**Biochemist:** The target is a bAvd-like domain-containing protein from Bacillota, possibly just one domain of it, and the binder is a nanobody.

Target sequence: MESNKSNLVIYQKYMELIEYTNNILRKYPKSETFALVKECKSTLYAGLRLLIYAIKAYQKNDKLKYLNELDTNLHILKVHIRLSYKYKYISMQNYQTWSSLITNICNMLGGWINSCQKR

Starting nanobody: EVQLVESGGGVVQPGRSLRLSCAASGFTLSNYFTHWVRQAPGKGLEWIGNIDDDGYTLYNPSLKSLVTISRDDSTNTLYLQMNSLRAEDTAIYYCARIDYDSPGRGLKYYWGKGTLVTVSS

Where is the site?

**Structural biologist:** On a helical face, with the target's basic Lys78 and Arg82 beside a largely polar stretch from Tyr95 to Asn107. Numbering is sequential along each chain, not by antibody convention. All structures and binding outcomes here are predicted rather than measured.

**Biochemist:** What does Asp54→Ile/Tyr56→Gly/Ile98→Leu do to the nanobody?

**Structural biologist:** Asp54 hydrogen-bonds to target His75 and forms salt bridges with Lys78 and Arg82. Tyr56 rests against that arginine, while Ile98 contacts target Gln96 and Ser100. The mutant is a poorer predicted binder, with no reliable pose to explain why.

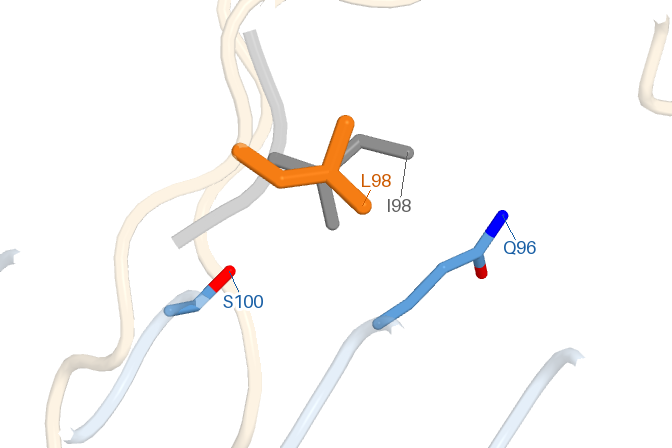
Ile98→Leu near target Gln96 and Ser100, with the old side chain gray, the new one orange and target residues blue. Here and below, any dashes link polar atoms that lie close in one sampled model; the discussion ignores those that don't recur across predictions.

**Biochemist:** And Asp99→His, in CDR3?

**Structural biologist:** Asp99 only grazes target Ser100. The predicted effect is positive, and this becomes the parent for subsequent mutations. Histidine lies against target Ser100 and Thr103 and hydrogen-bonds to Asn104, while binder Asp101 gains a backbone bond to target Lys13. The ring probably fills space that aspartate leaves open.

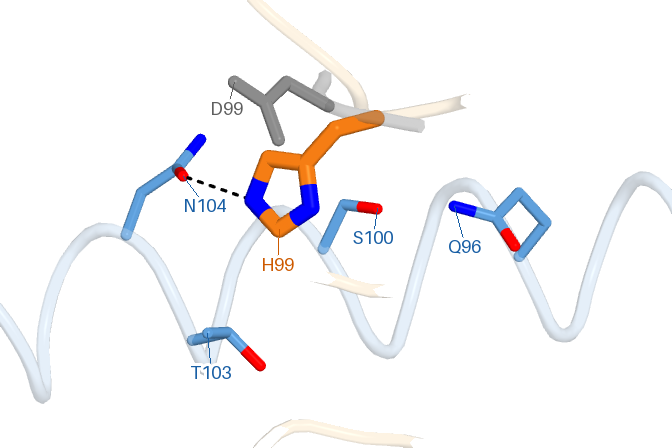
Asp99→His beside target Ser100, Thr103 and Asn104.

**Biochemist:** What about Asn31→Lys/Phe33→Ile/Asp52→Glu?

**Structural biologist:** In CDR1, Asn31's backbone bonds to target Asn107, and Phe33 covers target Tyr95, Gln96 and Ser99. In CDR2, Asp52 pairs with target Arg82. The predicted effect is neutral, so the parent stays. Lysine keeps the backbone bond, isoleucine meets target Ser99 and Thr103, and glutamate preserves the salt bridge, which may explain the tolerance.

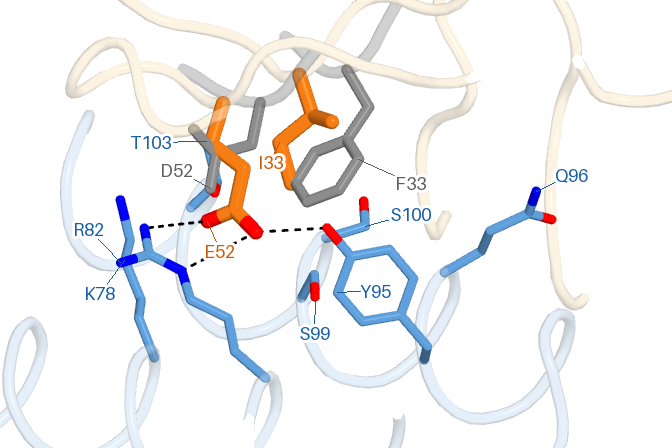
Phe33→Ile/Asp52→Glu with target Arg82, Tyr95, Ser99 and Thr103.

**Biochemist:** How does Asn31→Ser/Tyr100→Phe/Asp101→Val fare?

**Structural biologist:** Asn31 contacts target Asn107, and Asp101 target Lys13. Tyr100 sits on target Thr97 and Leu101, with backbone bonds to Ser100 and Asn104. This is a much poorer predicted binder. Its placement is uncertain, and no single mutation can be blamed.

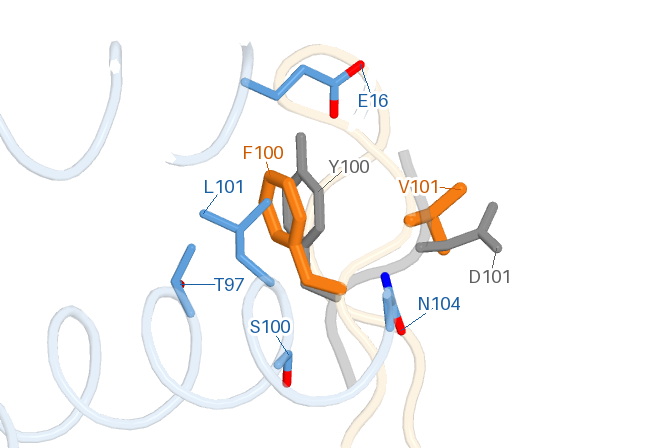
Tyr100→Phe/Asp101→Val near target Glu16, Thr97 and Leu101.

**Biochemist:** And Asp52→Trp alone?

**Structural biologist:** Asp52 makes a salt bridge to target Arg82. The predicted effect is strongly negative. Tryptophan spreads over target Lys78, Ile81, Arg82, Tyr95 and Ser99, but that broad contact apparently cannot replace the charge pairing.

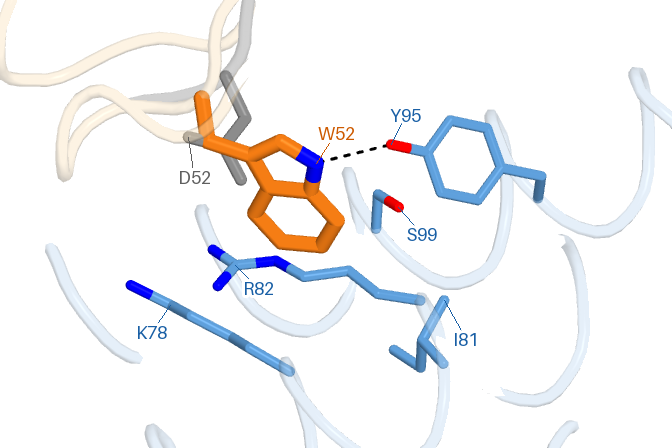
Asp52→Trp among target Lys78, Ile81, Arg82 and Tyr95.

**Biochemist:** What happens with Asp54→Gly?

**Structural biologist:** Asp54 engages target His75, Lys78 and Arg82. Removing its side chain gives a poorer predicted binder. Glycine makes no lasting contact, suggesting that this basic patch favors a carboxylate.

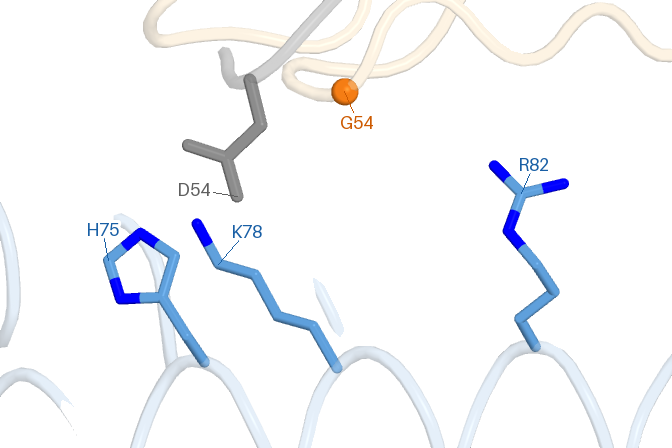
Asp54→Gly beside target His75, Lys78 and Arg82.

**Biochemist:** And Tyr56→Ile/Tyr100→His?

**Structural biologist:** Tyr56 leans on target Arg82, and Tyr100 on target Thr97 and Leu101. Together the mutations have a strongly negative predicted effect. No dependable pose emerges, though lost tyrosine packing at either position could contribute.

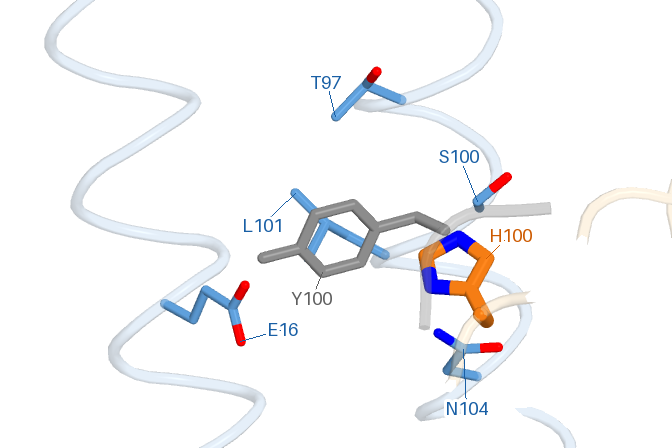
Tyr100→His, laid onto the parent's pose, near target Thr97 and Leu101.

**Biochemist:** What of Phe33→Arg/Tyr56→Pro?

**Structural biologist:** Phe33 lies over target Tyr95, Gln96 and Ser99, and Tyr56 against target Arg82. The result is a far poorer predicted binder, without a trustworthy pose. Arginine may be unwelcome near the basic patch, or proline may distort CDR2.

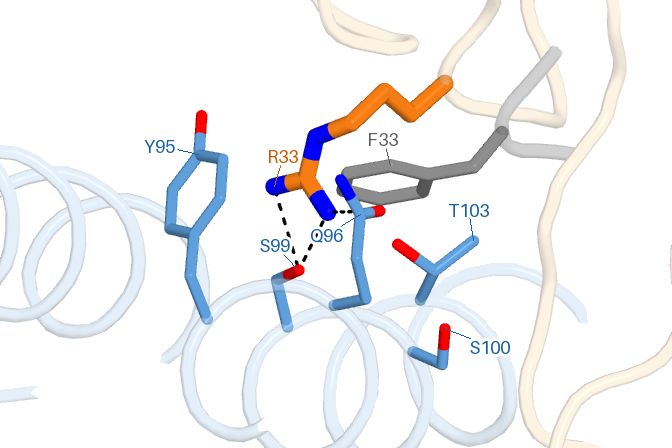
Phe33→Arg near target Tyr95, Gln96 and Ser99.

**Biochemist:** How about Asn50→Asp/Tyr56→Trp?

**Structural biologist:** Asn50 skims target Met92, Tyr95 and Gln96, while Tyr56 contacts target Arg82. Here the predicted effect is negative. Aspartate remains peripheral, and tryptophan reaches target Val79 as well as Arg82. Binder Asn31, Ile98 and His99 lose contacts, perhaps reflecting a shifted fit.

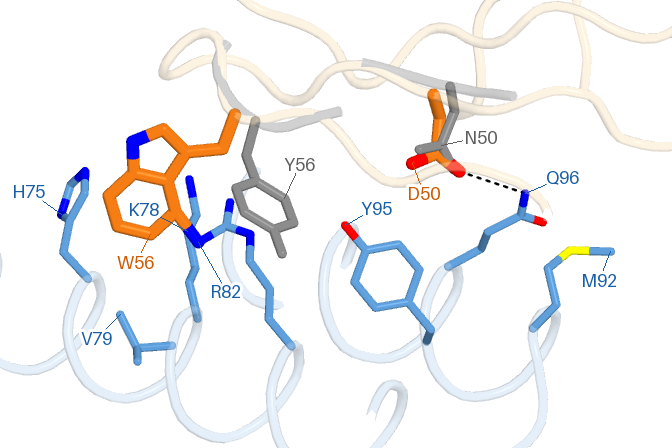
Asn50→Asp/Tyr56→Trp with target Val79, Arg82, Tyr95 and Gln96.

**Biochemist:** And Phe33→Ile/Thr34→Met/His99→Thr?

**Structural biologist:** Phe33 covers target Tyr95, Gln96 and Ser99, Thr34 has no consistent target partner, and His99 meets target Ser100, Thr103 and Asn104. This mutant is a better predicted binder and becomes the parent. Isoleucine settles on target Ser99 and Ser100, methionine stays off the interface, and threonine makes only glancing contact. Those contacts do not explain the gain.

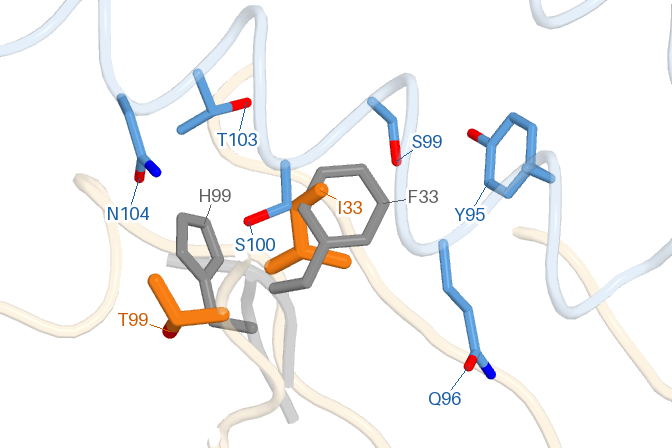
Phe33→Ile/His99→Thr near target Ser99, Ser100 and Asn104.

**Biochemist:** From there, what does Ile33→Gln/His35→Tyr/Thr99→Leu do?

**Structural biologist:** Ile33 touches those two serines, His35 rests on target Gln96, and Thr99 brushes target Ser100 and Asn104. Predicted binding is essentially unchanged, and the parent stays. Tyrosine and leucine keep similar contacts. Glutamine bonds to target Thr103 as binder Asp53 lets go of it, possibly an even trade.

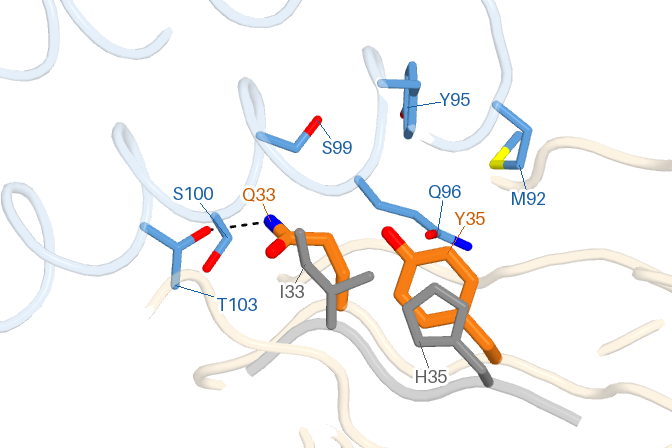
Ile33→Gln/His35→Tyr beside target Gln96, Ser99 and Thr103.

**Biochemist:** What about Asp53→Tyr?

**Structural biologist:** Asp53 pairs with target Lys78 and hydrogen-bonds to Thr103. The mutation's predicted effect is negative. Tyrosine lies against target His75 instead, and binder Asp54 loses its bonds to His75 and Lys78. The bulky, uncharged ring probably disrupts the acidic loop's network.

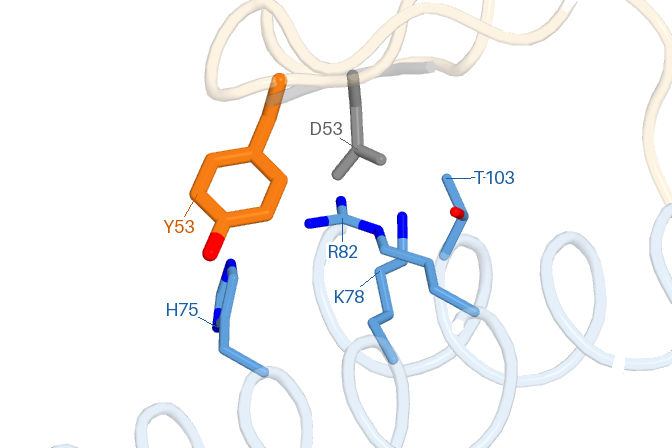
Asp53→Tyr with target His75, Lys78 and Thr103.

**Biochemist:** And Asp53→Gly/Asp54→Arg/Ser102→Arg?

**Structural biologist:** Both aspartates engage the target's basic patch, while Ser102 just reaches target Lys13 and Glu16. This is a much poorer predicted binder that cannot be placed reliably. Charge repulsion at the patch is a plausible cause.

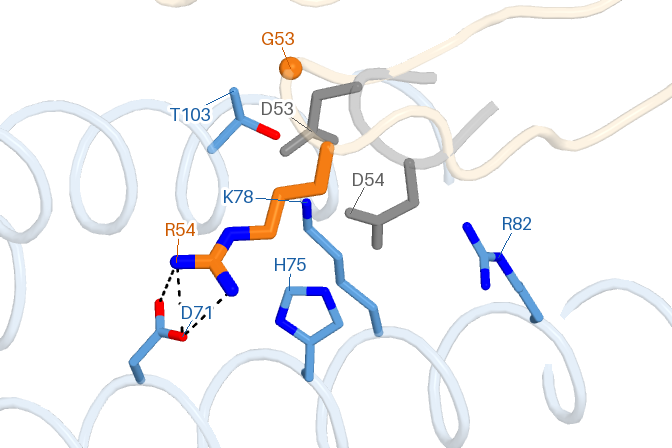
Asp53→Gly/Asp54→Arg near target His75, Lys78 and Arg82.

**Biochemist:** How does Asn50→Val/Ile98→Gln compare?

**Structural biologist:** Asn50 lightly touches target Tyr95, as Ile98 does target Gln96 and Ser100. The predicted effect is strongly negative. Valine has no stable contact, although glutamine hydrogen-bonds to target Ser100 and the Gln96 backbone. Those bonds may not repay the cost of burying a polar group, and binder Asp54 and Tyr100 also lose bonds.

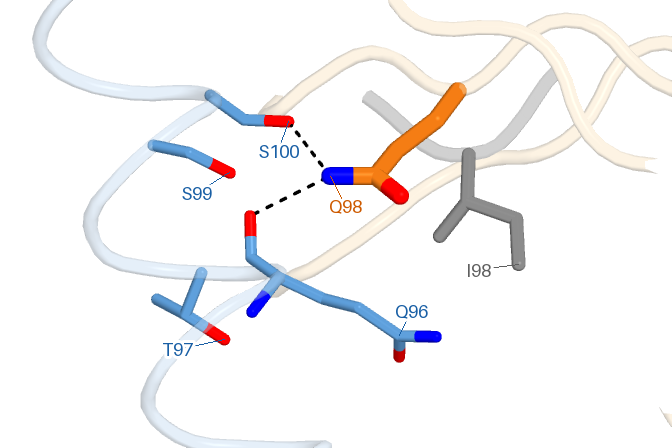
Ile98→Gln beside target Gln96 and Ser100.

**Biochemist:** And Asn31→Asp/Tyr100→Met?

**Structural biologist:** Asn31 contacts target Asn107. In this parent, Tyr100 covers target Thr97, Ser100 and Leu101 and also hydrogen-bonds to Glu16. A far poorer predicted binder results, with no convincing pose. Losing the ring may matter, but that mutation is not isolated.

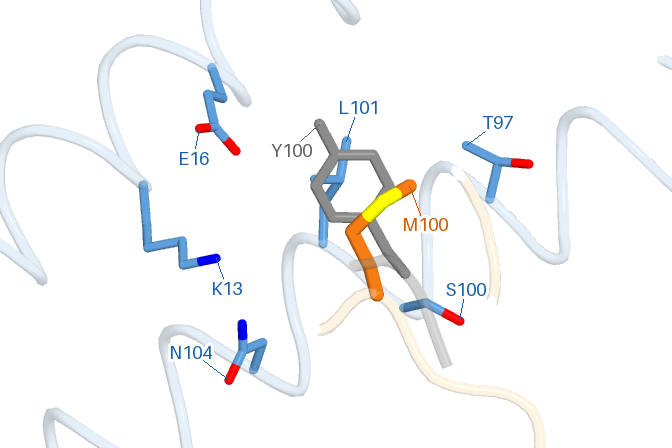
Tyr100→Met near target Glu16, Thr97 and Leu101.

**Biochemist:** What happens with Tyr56→Asp/Leu58→Ile/Tyr100→Val?

**Structural biologist:** Tyr56 meets target Arg82, Leu58 nestles against target Tyr85 and Tyr95, and Tyr100 has the contacts just described. The predicted effect is large and negative. The pose is unresolved, but shrinking both tyrosines plausibly removes useful packing.

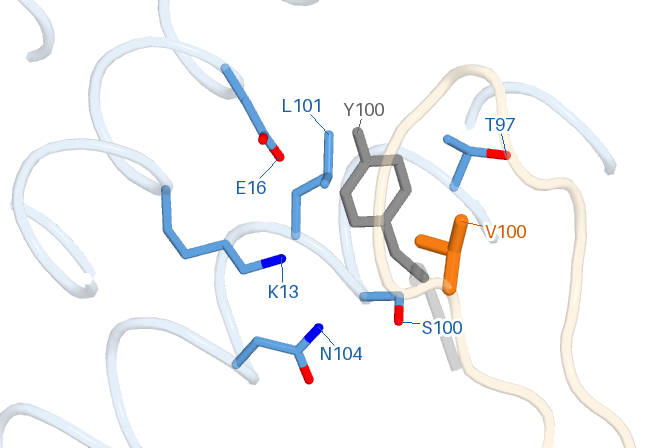
Tyr100→Val near target Thr97, Ser100 and Leu101.

**Biochemist:** How about Asn31→Lys/His35→Gln?

**Structural biologist:** Asn31 touches target Asn107 and bonds to it through the backbone, while His35 rests on target Gln96. The predicted effect is positive, making this the parent. Lysine keeps the backbone bond, and both Gln35 and binder Asn50 now hydrogen-bond to target Gln96. That network may outweigh binder Asp54's lost bonds to target His75 and Lys78, though neither mutation can take sole credit.

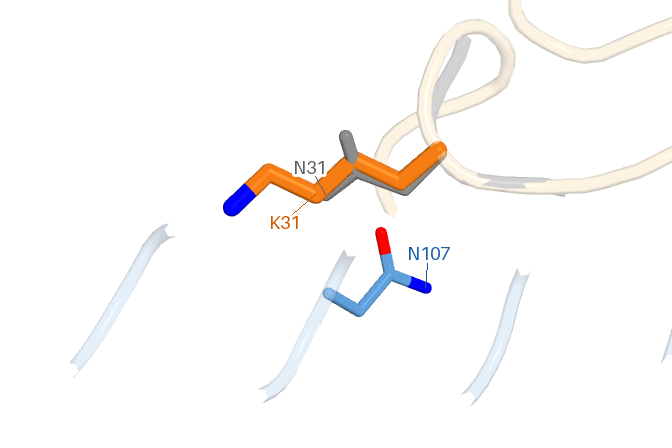
Asn31→Lys beside target Asn107.

**Biochemist:** And Lys31→Ser/Ile33→Phe/Leu58→Phe?

**Structural biologist:** Lys31 bonds to target Asn107, Ile33 touches target Ser99, and Leu58 sits among target Tyr85, Met92 and Tyr95. The mutant is a much poorer predicted binder. Both rings find contacts, but serine loses the backbone bond, and binder Gln35 and Asn50 lose their bonds to target Gln96. Added bulk may disturb that network.

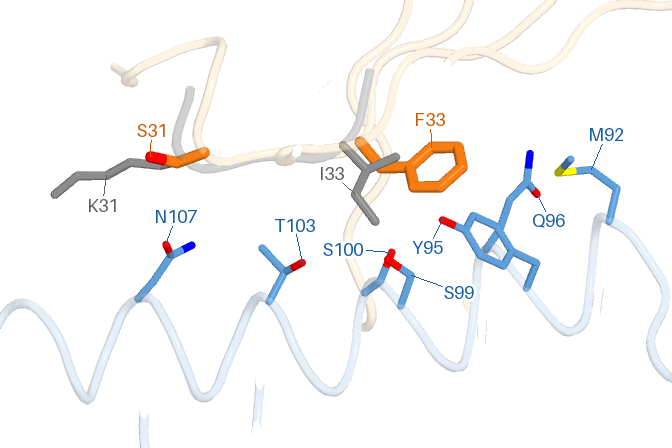
Lys31→Ser/Ile33→Phe with target Tyr95, Gln96, Ser99 and Asn107.

**Biochemist:** What does Asp52→Arg/Tyr100→Arg/Asp101→Glu do?

**Structural biologist:** Asp52 engages target Arg82 and Tyr95, Tyr100 covers the surface around target Leu101, and Asp101 has a backbone bond to target Lys13. The predicted effect is strongly negative, leaving no credible pose. Like charges meeting at Arg82 could contribute.

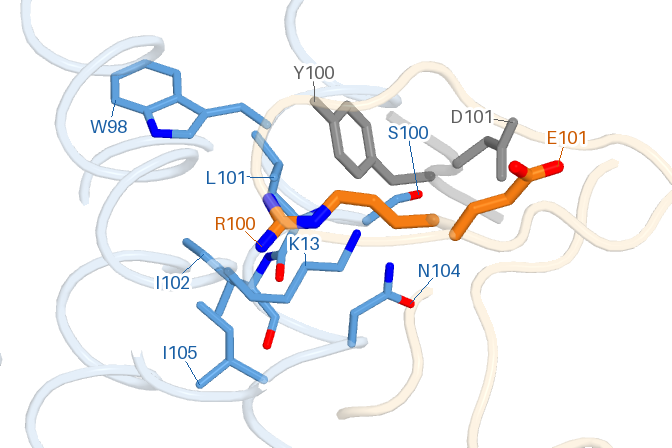
Tyr100→Arg/Asp101→Glu, laid onto the parent's pose, near target Lys13, Leu101 and Asn104.

**Biochemist:** Which design is best overall?

**Structural biologist:** The one carrying Asn31→Lys/Phe33→Ile/Thr34→Met/His35→Gln/Asp99→Thr. It is a far better predicted binder than the start, with a confidently modelled interface.

Its sequence: EVQLVESGGGVVQPGRSLRLSCAASGFTLSKYIMQWVRQAPGKGLEWIGNIDDDGYTLYNPSLKSLVTISRDDSTNTLYLQMNSLRAEDTAIYYCARITYDSPGRGLKYYWGKGTLVTVSS

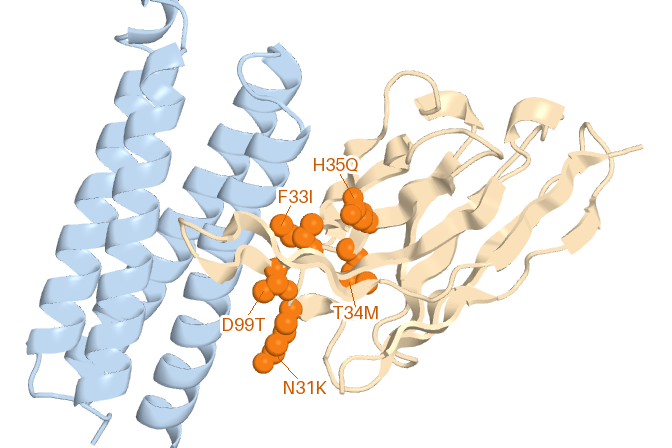
The whole final complex, with the target pale blue, the binder pale orange and side chains that differ from the start as orange spheres.

**Biochemist:** So what does this target want from a binder?

**Structural biologist:** The predictions favor acidic residues at binder positions 52, 53 and 54, facing target Lys78 and Arg82, and single mutations support each. They also favor keeping binder Tyr56 against that arginine, Leu58 against target Tyr85 and Tyr95, and Tyr100 over target Thr97 and Leu101, although that evidence comes from combined mutations.

Around target Gln96, the favored arrangement combines the binder's aliphatic Ile33 and Ile98 with hydrogen-bonding amides at 35 and 50. At binder position 99, histidine outperforms aspartate, and threonine appears in the best combination. The predictions argue against stripping or reversing CDR2's negative charge, replacing Tyr100, or adding bulky rings to CDR2 simply to touch more of the target.